Editing a minibinder against a DUF695 domain-containing protein

The target is a DUF695 domain-containing protein from Verrucomicrobiaceae, possibly a single domain of the full protein.

Target sequence: MSSKNSMNVCPDYNWESYSYNTDSGPVIVGFHTDSNKIEKSKYPLCARVLITIKAPNQNGGPSQDEAQVLWDMEDRLVELLNAENAPCLLLGRLTHSGTRELVFQVADYTPFRPPVGRWIREHGDYETNVSEHDGWDFFFASVWPSATSWALIFDRRVVDNLVQAGSDPSKPHSLEFVFRGNIGGLEQMYAALTAKGYSLLEASASEFRLVMARSMPLDVGAIFRESLSHREACQRLNIEYDGWGASVVT

The site spans strands, helices and loops, mixing charged side chains such as the target's Arg48, Glu101 and Asp137 with nonpolar ones such as Ile120, Phe138 and Phe140. The binder is a helical protein of 90 residues.

Starting binder: MVEVEELIENGEVDEELLKELKEKIKKYKEEKREIYRKIREYPLDSEERRKLYRKIDELQAEVLEFYRKVFGVNYFDFDSFFEFLEELKE

Predicted structure:
């Protein structure tokens, strides 16, 4: 039979991770990066499948061995949902406080619930629960990164790409920060960044574009502090921050 | 496996416990609705909103535990539980 069914519960598309801290400890999040492109009206329901971790470590996560069991449990659930053509998408994974959560957006609970029920019965040695919510509110509240978390994810990606390409992260790189928008806002950004010691690489009134450079090692935390400052300034100036890049430095 | 509806129809369920379960489900639905209202008052990525979702989880677990007491079964099928909750709407 065909292996390219249109109802792929966990299609082969990009996942990212991030974490945040709470009073109860860290929350480790995995999420599908294109979730914001999904037509929300097709999957208007949320279902959270919660698994109690048997032997959580001090951070509330599984041991290496139990993590493999949890991955196998997730794979089996996706397999059962796919076999029934359940109209749902696995879009998030939370690990926190001794719990693993699998976060689905669902078109219709009726075909979703039977395969989940079978999965629960197959894994009776685990304590599990299912929590259902209308809409996308839970997903965007607890799974989708905040603007701040996204800023860090983007900076980490650029650093990781440079290191993978051969960059030595301890060496200074000319970080090229890109801005777009109204000319008055760009002129103010230029003045502010020049005062901070940035160099001008490009200014184009016709393309509404400004590129400013600063020499820094590839320290994700330091870069994030700079890029966050740029995002805040752009908001005040009503211009756009388009990210940054650098050439590889071996 | 005896269907929950058959147990009720055959009079095999303690009537006082069934009445209490129906009241717990009604209260759960009212409390969940109240919690959703409170959730909207907090920023989307706030710890307060996340704690409120946990409170819904706790309420749901209490209803499930009591359901097991009413029907005398060691395990409640996910399918049956959510369908049962839906059928107890007024």
């Amino acid at each position: 039979m065909s292996s390219k069914n249109s109802m792929n519960v966990c299609p082969d598309y990009n996942w990212e991770s991030y974490s945040y801290n709470t009073d109860s400890g860290p929350v480790i999040v995995g999420f599908h990066t294109d979730s914001n492109k999904i037509e929300k009206s097709k999957y208007p329901l949320c279902a959270r499948v919660l698994i109690t971790i048997k032997a959580p470590n001090q951070n509330g996560g599984p041991s290496q061995d139990e993590a493999q069991v949890l991955w196998d449990m997730e794979d089996r659930l996706v397999e059962l949902l796919n076999a029934e053509n359940a109209p749902c998408l696995l879009l998030g994974r939370l690990t926190h406080s001794g719990t693993r959560e699998l976060v689905f957006q669902v078109a219709d609970y009726t075909p979703f619930r039977p395969p989940v029920g079978r999965w629960i019965r197959e894994h009776g040695d685990y304590e599990t629960n299912v929590s259902e919510h209308d809409g996308w509110d839970f997903f965007f509240a607890s799974v989708w990164p905040s603007a701040t978390s996204w800023a860090l994810i983007f900076d980490r990606r650029v650093v990781d790409n440079l290191v993978q390409a051969g960059s030595d992260p301890s060496k200074p790189h000319s970080l090229e920060f890109v801005f777009r928008g109204n000319i008055g806002g760009l002129e103010q950004m230029y003045a502010a960044l020049t005062a901070k010691g940035y160099s001008l690489l490009e200014a184009s009134a016709s393309e509404f574009r400004l590129v400013m450079a600063r020499s820094m090692p590839l320290d994700v935390g330091a870069i994030f502090r700079e890029s966050l400052s740029h995002r805040e300034a752009c908001q005040r100036l009503n211009i756009e921050y388009d990210g940054w890049g650098a050439s590889v430095v071996t | 496996m005896v269907e929950v509806e058959e147990l009720i129809e055959n009079g095999e369920v303690d009537e006082e416990l069934l009445k209490e379960l129906k009241e717990k489900i009604k209260k759960y639905k009212e409390e969940k609705r109240e919690i959703y209202r409170k959730i909207r008052e907090y920023p989307l990525d706030s710890e307060e909103r996340r704690k409120l979702y946990r409170k819904i989880d706790e309420l749901q677990a209490e209803v499930l535990e009591f359901y097991r007491k009413v029907f005398g079964v060691n395990y409640f099928d996910f399918d049956s539980f959510f369908e049962f909750l839906e059928e107890l709407k007024e």

All structures and binding effects here are inferred by computation, and none has been observed experimentally. Each variant is made from, and compared with, the best design so far, called the parent. Edits always refer to the binder.

Variant 1. R49E replaces an arginine in helix 3 that forms a salt bridge with the target's Asp137. After this edit, the binder is predicted to bind far more loosely. No reliable pose emerges, so there are no new contacts to read. Putting a carboxylate beside Asp137 plausibly turns attraction into repulsion. The starting design remains the parent.

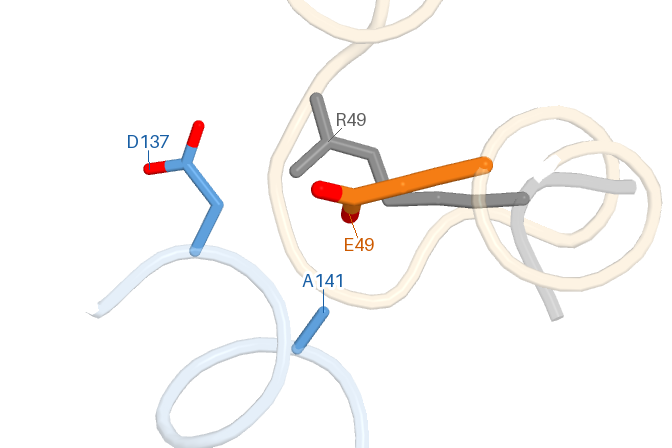
R49E near the target's Asp137 and Ala141, with the old side chain gray, the new one orange and target residues blue. In every panel, a dashed line is a polar contact in that particular model; the discussion ignores those that don't recur across predictions.

Variant 2. K51F removes another helix 3 salt bridge, this one to the target's Asp23. The edit is predicted to leave binding about as it is. Phe51 finds no lasting partner, while binder Gln60 gains a hydrogen bond to target Asn129 and binder Glu86 pairs with target Arg113, though near the like-charged Glu132. The lysine's bridge seems dispensable, as exposed ion pairs often are. The parent stays.

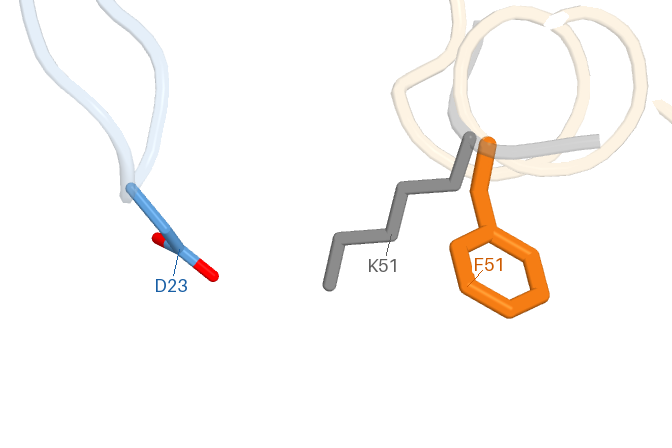
K51F beside the target's Asp23.

Variant 3. R49F exchanges the arginine that pairs with target Asp137 for an uncharged ring. The computed binding outlook is strongly negative, and the complex cannot be modelled with confidence. Since phenylalanine fares badly too, repulsion is probably only part of the story for glutamate: this parent seems to need the arginine's charge or flexible reach. Arg49 stays.

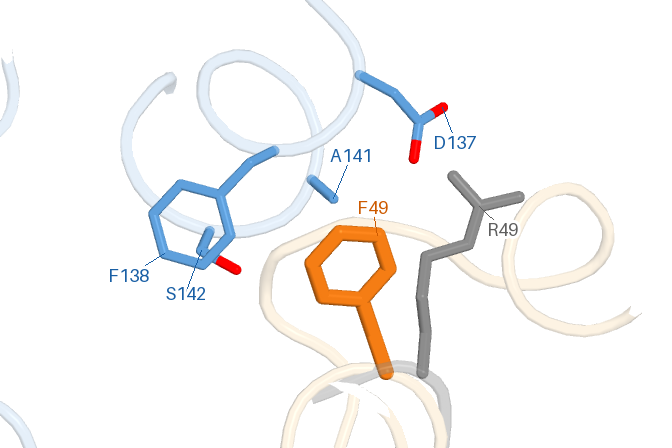
R49F laid onto the parent's pose, with the target's Asp137, Phe138, Ala141 and Ser142.

Variant 4. R49E, R54K, F78L and D79P come together. Besides the bridge from Arg49 to target Asp137, they affect Arg54, which hydrogen-bonds to target His96 and pairs with Glu101, close to the like-charged Arg48. Phe78 and Asp79, in helix 4, have no consistent target contacts. Relative to the parent, the set is expected to be very detrimental to binding, and gives no dependable pose. R49E could account for that alone, so we learn little about the others. None is kept.

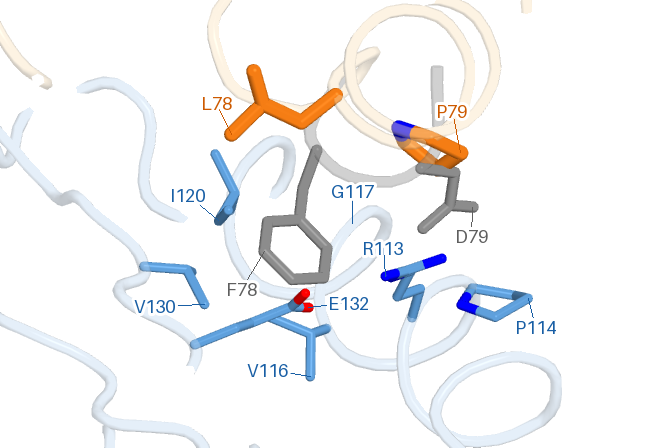
F78L and D79P laid onto the parent's pose, with the target's Arg113, Pro114, Val116, Gly117, Ile120, Val130 and Glu132.

Variant 5. I39Y, D45Y, I56Q and Q60S alter lightly engaged positions. Asp45 rests against target Ser146, while Ile39 grazes target Asp137, Ile56 grazes His133, and Gln60 skims the strand from Asn129 to Glu132. The prediction classes this variant as strongly affinity-reducing, with its placement uncertain. The tyrosines might crowd the interface, or losing the isoleucines might loosen the binder's own packing, but the causes cannot be separated. The set is dropped.

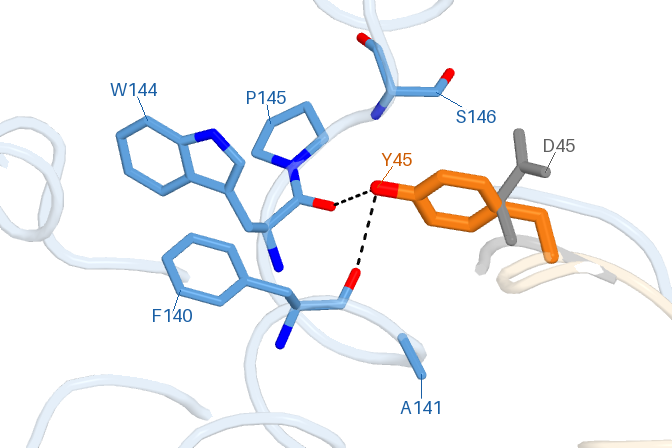
D45Y with the target's Phe140, Ala141, Trp144, Pro145 and Ser146.

Variant 6. Y36F strips the hydroxyl from a helix 2 tyrosine that hydrogen-bonds to the target's His133. Without it, the binder is predicted to bind more loosely, and no convincing pose is found. Because the ring is preserved, the hydroxyl appears to be what matters, perhaps by anchoring helix 2 to this polar stretch. Tyr36 stays.

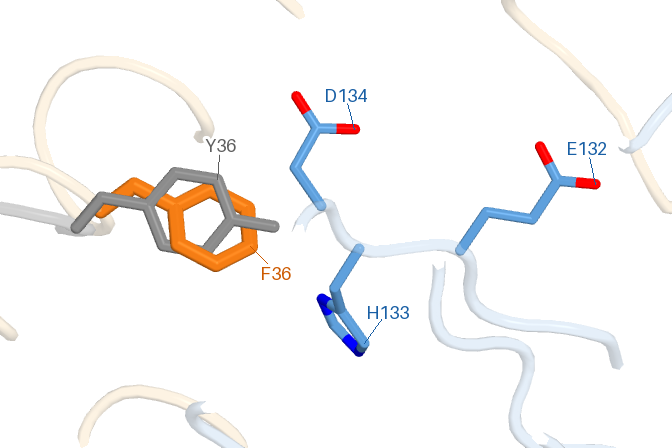
Y36F with the target's Glu132, His133 and Asp134.

Variant 7. L44V shortens a loop residue that lies against the target's Phe140 and Ala141. The edit leaves predicted binding essentially unchanged. Valine reaches the same partners, suggesting that this patch does not need leucine's full length. The contacts from binder Gln60 to target Asn129 and binder Glu86 to target Arg113 appear again. The parent is retained.

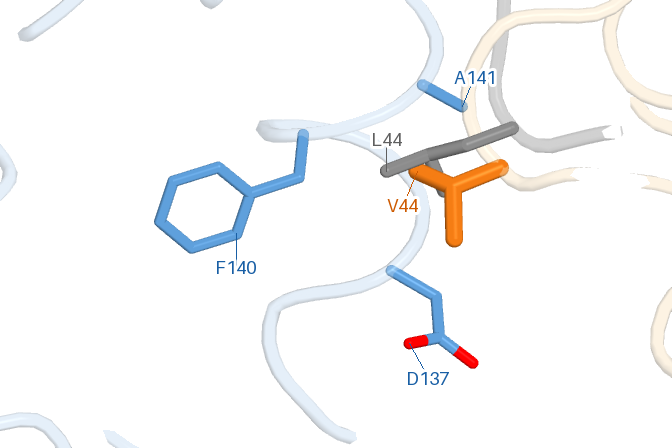
L44V with the target's Asp137, Phe140 and Ala141.

Variant 8. L44Q puts a polar amide in place of that same leucine on target Phe140 and Ala141. The modelled outlook for binding is positive. Gln44 still leans on Phe140, though no longer on Ala141. The binder's Gln60 and Glu86 pick up the contacts already seen in variants that made no headway, so the contacts do not really explain the gain. This variant becomes the parent.

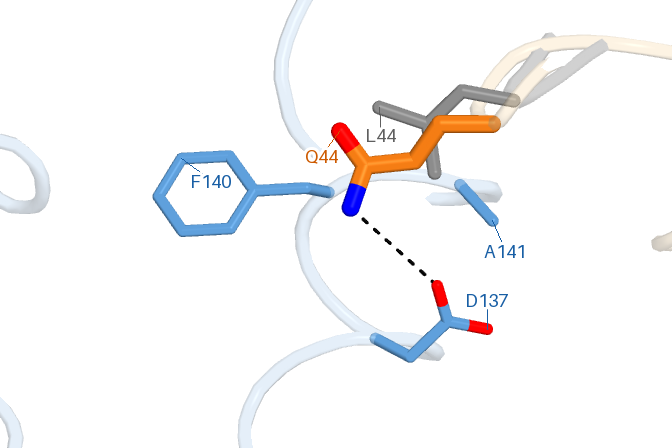
L44Q with the target's Asp137, Phe140 and Ala141.

Variant 9. D57S shortens and neutralizes a helix 3 aspartate that pairs with target Arg48 and hydrogen-bonds to Ser131, near the like-charged Glu101. Against the parent, it is predicted to be highly detrimental to binding, and the model settles on no trustworthy pose. Serine can hydrogen-bond but cannot balance a positive charge, which may matter especially where binder Arg54 approaches target Arg48. Asp57 stays.

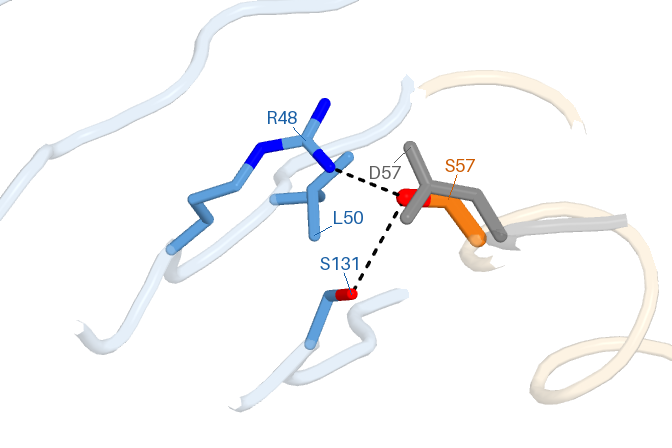
D57S with the target's Arg48, Leu50 and Ser131.

Variant 10. E47N changes a helix 3 glutamate that lies on target Thr22 and hydrogen-bonds to the backbone of Asp23, close to that residue's negative charge. The edit is classed as neutral for predicted affinity. Asn47 keeps the Thr22 contact and bonds to the backbone of target Asn21 instead. One backbone bond seems to substitute for another, and relieving the charge clash brings no evident benefit. The edit is not kept.

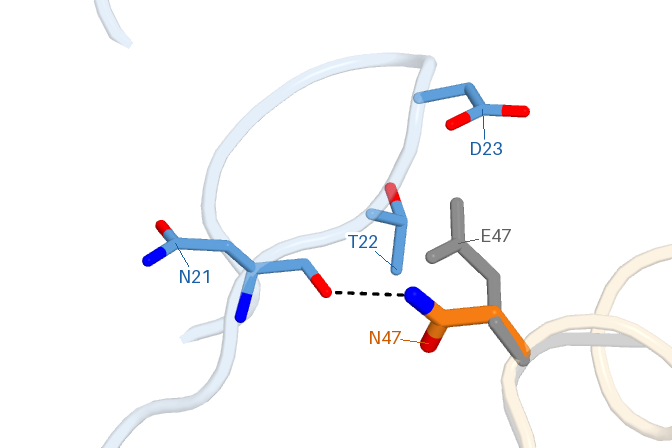
E47N with the target's Asn21, Thr22 and Asp23.

Variant 11. D45H replaces a loop aspartate that, in this parent, only brushes target Ala141 and Ser146. With histidine there, the binder is predicted to bind tighter. His45 nestles against the target's Tyr18, Tyr20, Ser142 and Pro145, hydrogen-bonds to Tyr18 and the Trp144 backbone, and makes a backbone-to-backbone bond with Ala141. Binder Gln44 moves from target Phe140 toward Trp144 and Ser146, while binder Arg50 and Lys51 lose their bonds to Ala141 and Asp23. A compact polar ring probably fills this niche better than aspartate. The tyrosine in variant 5 came with other edits, so it offers no clean comparison. D45H is carried forward.

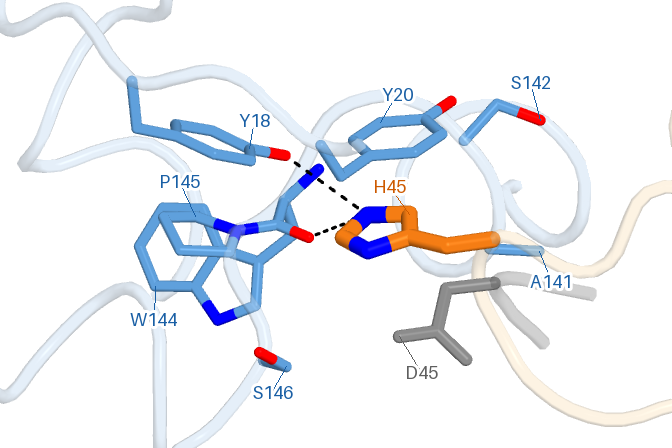
D45H, with the old binder laid onto the new pose, among the target's Tyr18, Tyr20, Ala141, Ser142, Trp144, Pro145 and Ser146.

Variant 12. F82V removes a helix 4 ring that now lies across the target's Arg113, Val130 and Glu132. The edit is predicted to weaken binding greatly. Val82 reaches only Arg113. A large ring seems necessary to span the gap between the target's helix and strand, and valine is also a poorer helix former. Phe82 stays.

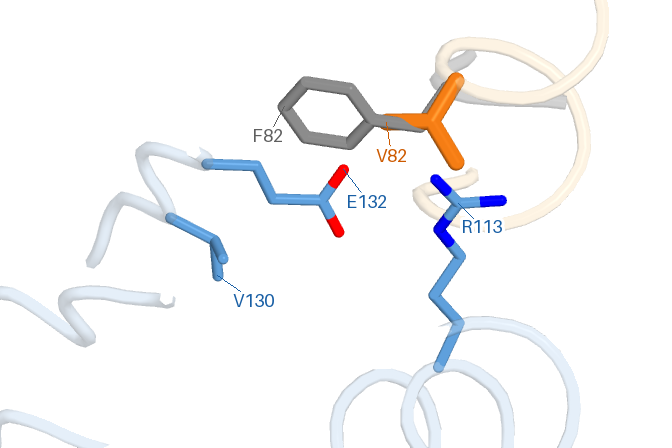
F82V with the target's Arg113, Val130 and Glu132.

Variant 13. Y36M, Y53H, Q60N and F78Y are combined. In the parent, Tyr36 bonds to and rests on target His133, Tyr53 covers His133 and Phe138, Gln60 bonds to Asn129 and the Val130 backbone, and Phe78 sits on Arg113, Val116, Ile120 and Val130. The computed binding outlook is negative. Met36 hardly reaches His133, His53 keeps only Phe138, and binder Ile56 and Phe82 lose His133 and Val130, respectively. Asn60 preserves its bonds, while Tyr78 adds target Phe112 and a hydrogen bond to Glu132. Thinner coverage of His133 is a plausible cause, consistent with Y36F, but no edit is isolated. The parent stays.

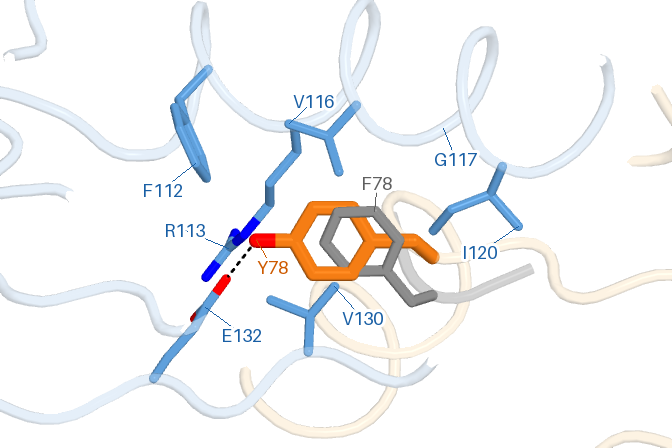
F78Y, one edit of this variant, with the target's Phe112, Arg113, Val116, Gly117, Ile120, Val130 and Glu132.

Variant 14. F78Y alone adds a hydroxyl to the ring on target Arg113, Val116, Ile120 and Val130. Relative to the parent, it is expected to be beneficial for binding. Tyr78 keeps those partners, extends to Phe112 and Glu132, and hydrogen-bonds to the latter. Elsewhere, binder Phe76 meets target Val130, binder Lys51 regains Asp23, and the bond to the target's Phe140 backbone passes from Gln44 to His45, with Gln44 also leaving Trp144 and Ser146. Tyrosine seems well suited to a greasy patch with an acid at its rim, so the previous variant's loss probably came from its other edits. This is the new parent.

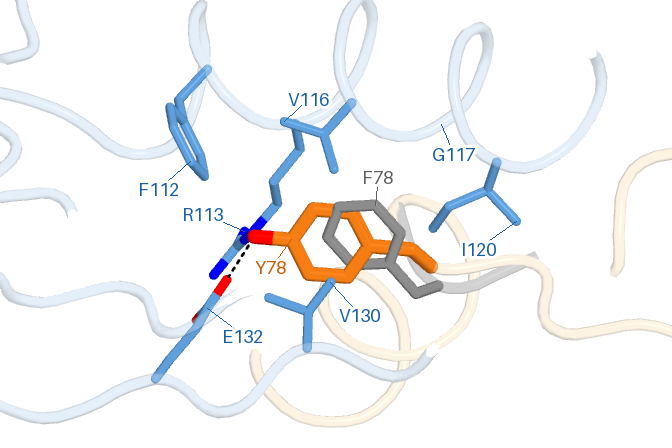
F78Y on its own, with the target's Phe112, Arg113, Val116, Gly117, Ile120, Val130 and Glu132.

Variant 15. F82Y makes the same substitution a helical turn along, where the ring rests on target Arg113 and Glu132. The prediction classes it as affinity-neutral. Tyr82 preserves that packing and hydrogen-bonds to the backbone of target Val130 and Glu132. Those bonds may merely repay the cost of taking the hydroxyl out of water; alongside F82V, this suggests the ring matters most. The parent is unchanged.

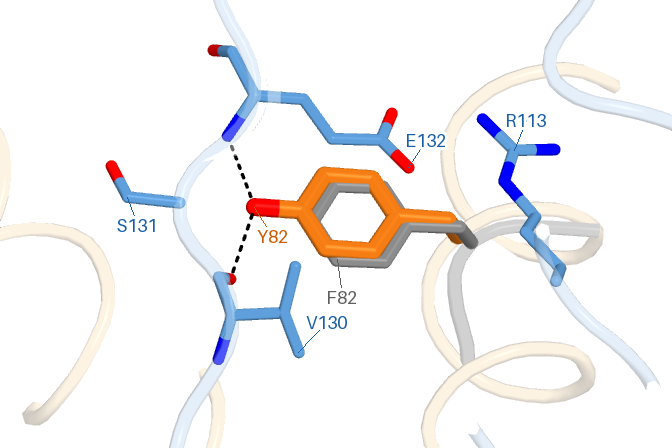
F82Y with the target's Arg113, Val130, Ser131 and Glu132.

Variant 16. K32E, D79Y, F82P and E83D are made together. Lys32 bonds to the backbone of target Glu132, Asp79 touches Arg113, Phe82 covers Arg113 and Glu132, and Glu83 has no regular partner. After these edits, the binder is expected to bind more loosely. The pose shifts: Glu32 and Pro82 only graze Glu132 and Arg113, respectively, Tyr79 meets target Pro114, and Asp83 stays unengaged. Contacts also rearrange around binder Gln44, His45, Arg50 and Lys51. Proline removes the ring and may distort helix 4, while Glu32 brings like charge toward Glu132, but the blame cannot be apportioned. None is kept.

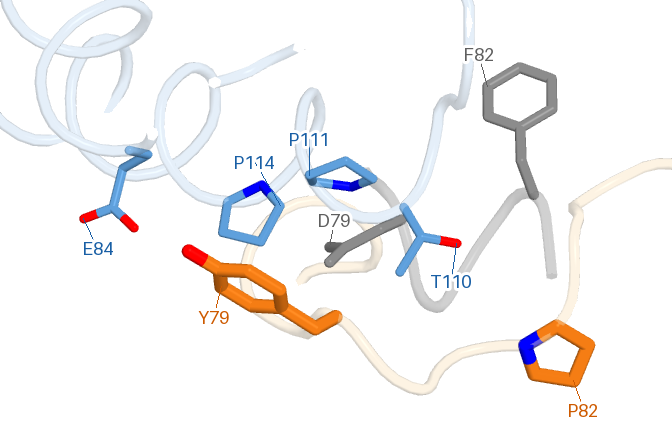
D79Y and F82P, with the old binder laid onto the new pose, near the target's Glu84, Thr110, Pro111 and Pro114.

Variant 17. M1E, Q44L, Y53L and F82Y are combined. Met1 has no stable target contact, Gln44 lies on target Phe140 and Ala141, and Phe82 on Arg113 and Glu132. Tyr53 covers target His133 and Phe138 and bonds to Asp137 and the Phe138 backbone. Together the edits are predicted to strengthen binding. Glu1 just reaches target Arg121, Leu44 keeps the glutamine's partners, Tyr82 repeats its backbone bonds, and Leu53 settles on Asp137 and Phe138. Binder Tyr36 switches its hydrogen bond from target His133 to the Asp134 backbone, while at target Asp137, binder Ile39 packs in and Arg49 loses its salt bridge. Repacking here may help, but no edit can claim the gain, and F82Y alone was neutral. All are carried forward.

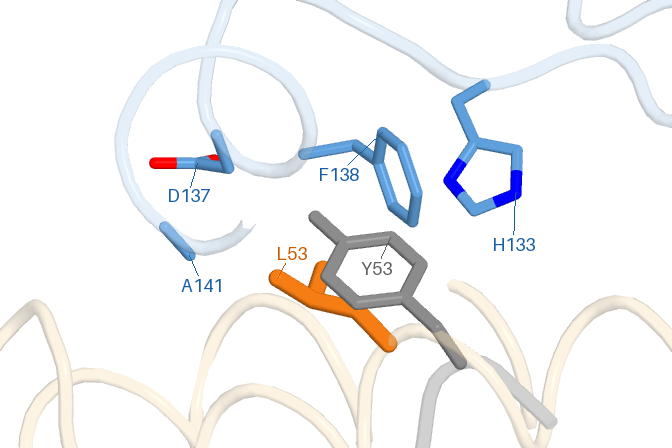
Y53L with the target's His133, Asp137, Phe138 and Ala141.

Variant 17 is the best design overall, predicted to bind far better than the start and with a confidently modelled interface. It carries M1E, D45H, Y53L, F78Y and F82Y, with position 44 back to leucine.

Final binder: EVEVEELIENGEVDEELLKELKEKIKKYKEEKREIYRKIREYPLHSEERRKLLRKIDELQAEVLEFYRKVFGVNYFDYDSFYEFLEELKE

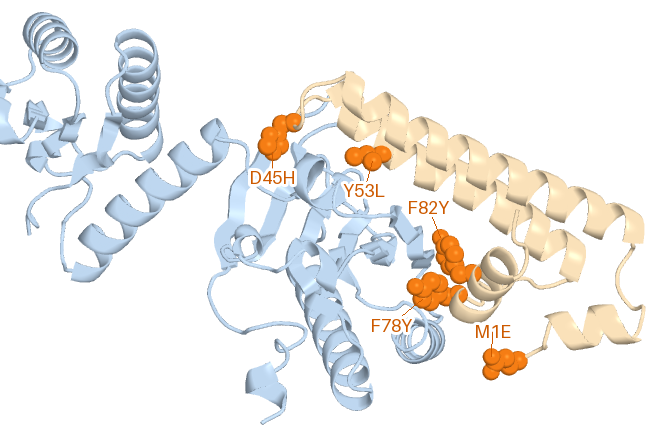
The final complex, with the target pale blue, the binder pale orange and side chains that differ from the start shown as orange spheres.

For this target, the predictions favor a charged helix 3 flanked by well-placed rings. Binder position 57 wants an acid facing target Arg48 and Ser131, with Arg54 nearby meeting target His96 and Glu101, although that arginine was never edited alone. Position 49 favors arginine, even though in the final model it lies on target Ala141 and binder Arg40 pairs with Asp137. Position 36 favors tyrosine, whose hydroxyl can reach target His133 or Asp134, and position 45 a histidine beside the target's Phe140 to Ser146 segment. In helix 4, the models prefer tyrosine at 78, covering target Val116, Ile120 and Val130 while bonding to Glu132, and either phenylalanine or tyrosine at 82 against Arg113.

Binder positions 44, 47 and 51 look more forgiving, and leucine can serve at 53 against target Phe138, at least in the final combination. The predictions argue against an acid or phenylalanine at 49, losing the charge at 57 or the hydroxyl at 36, and shrinking the ring at 82. Proline in helix 4 is also suspect, though it was only tried alongside other edits.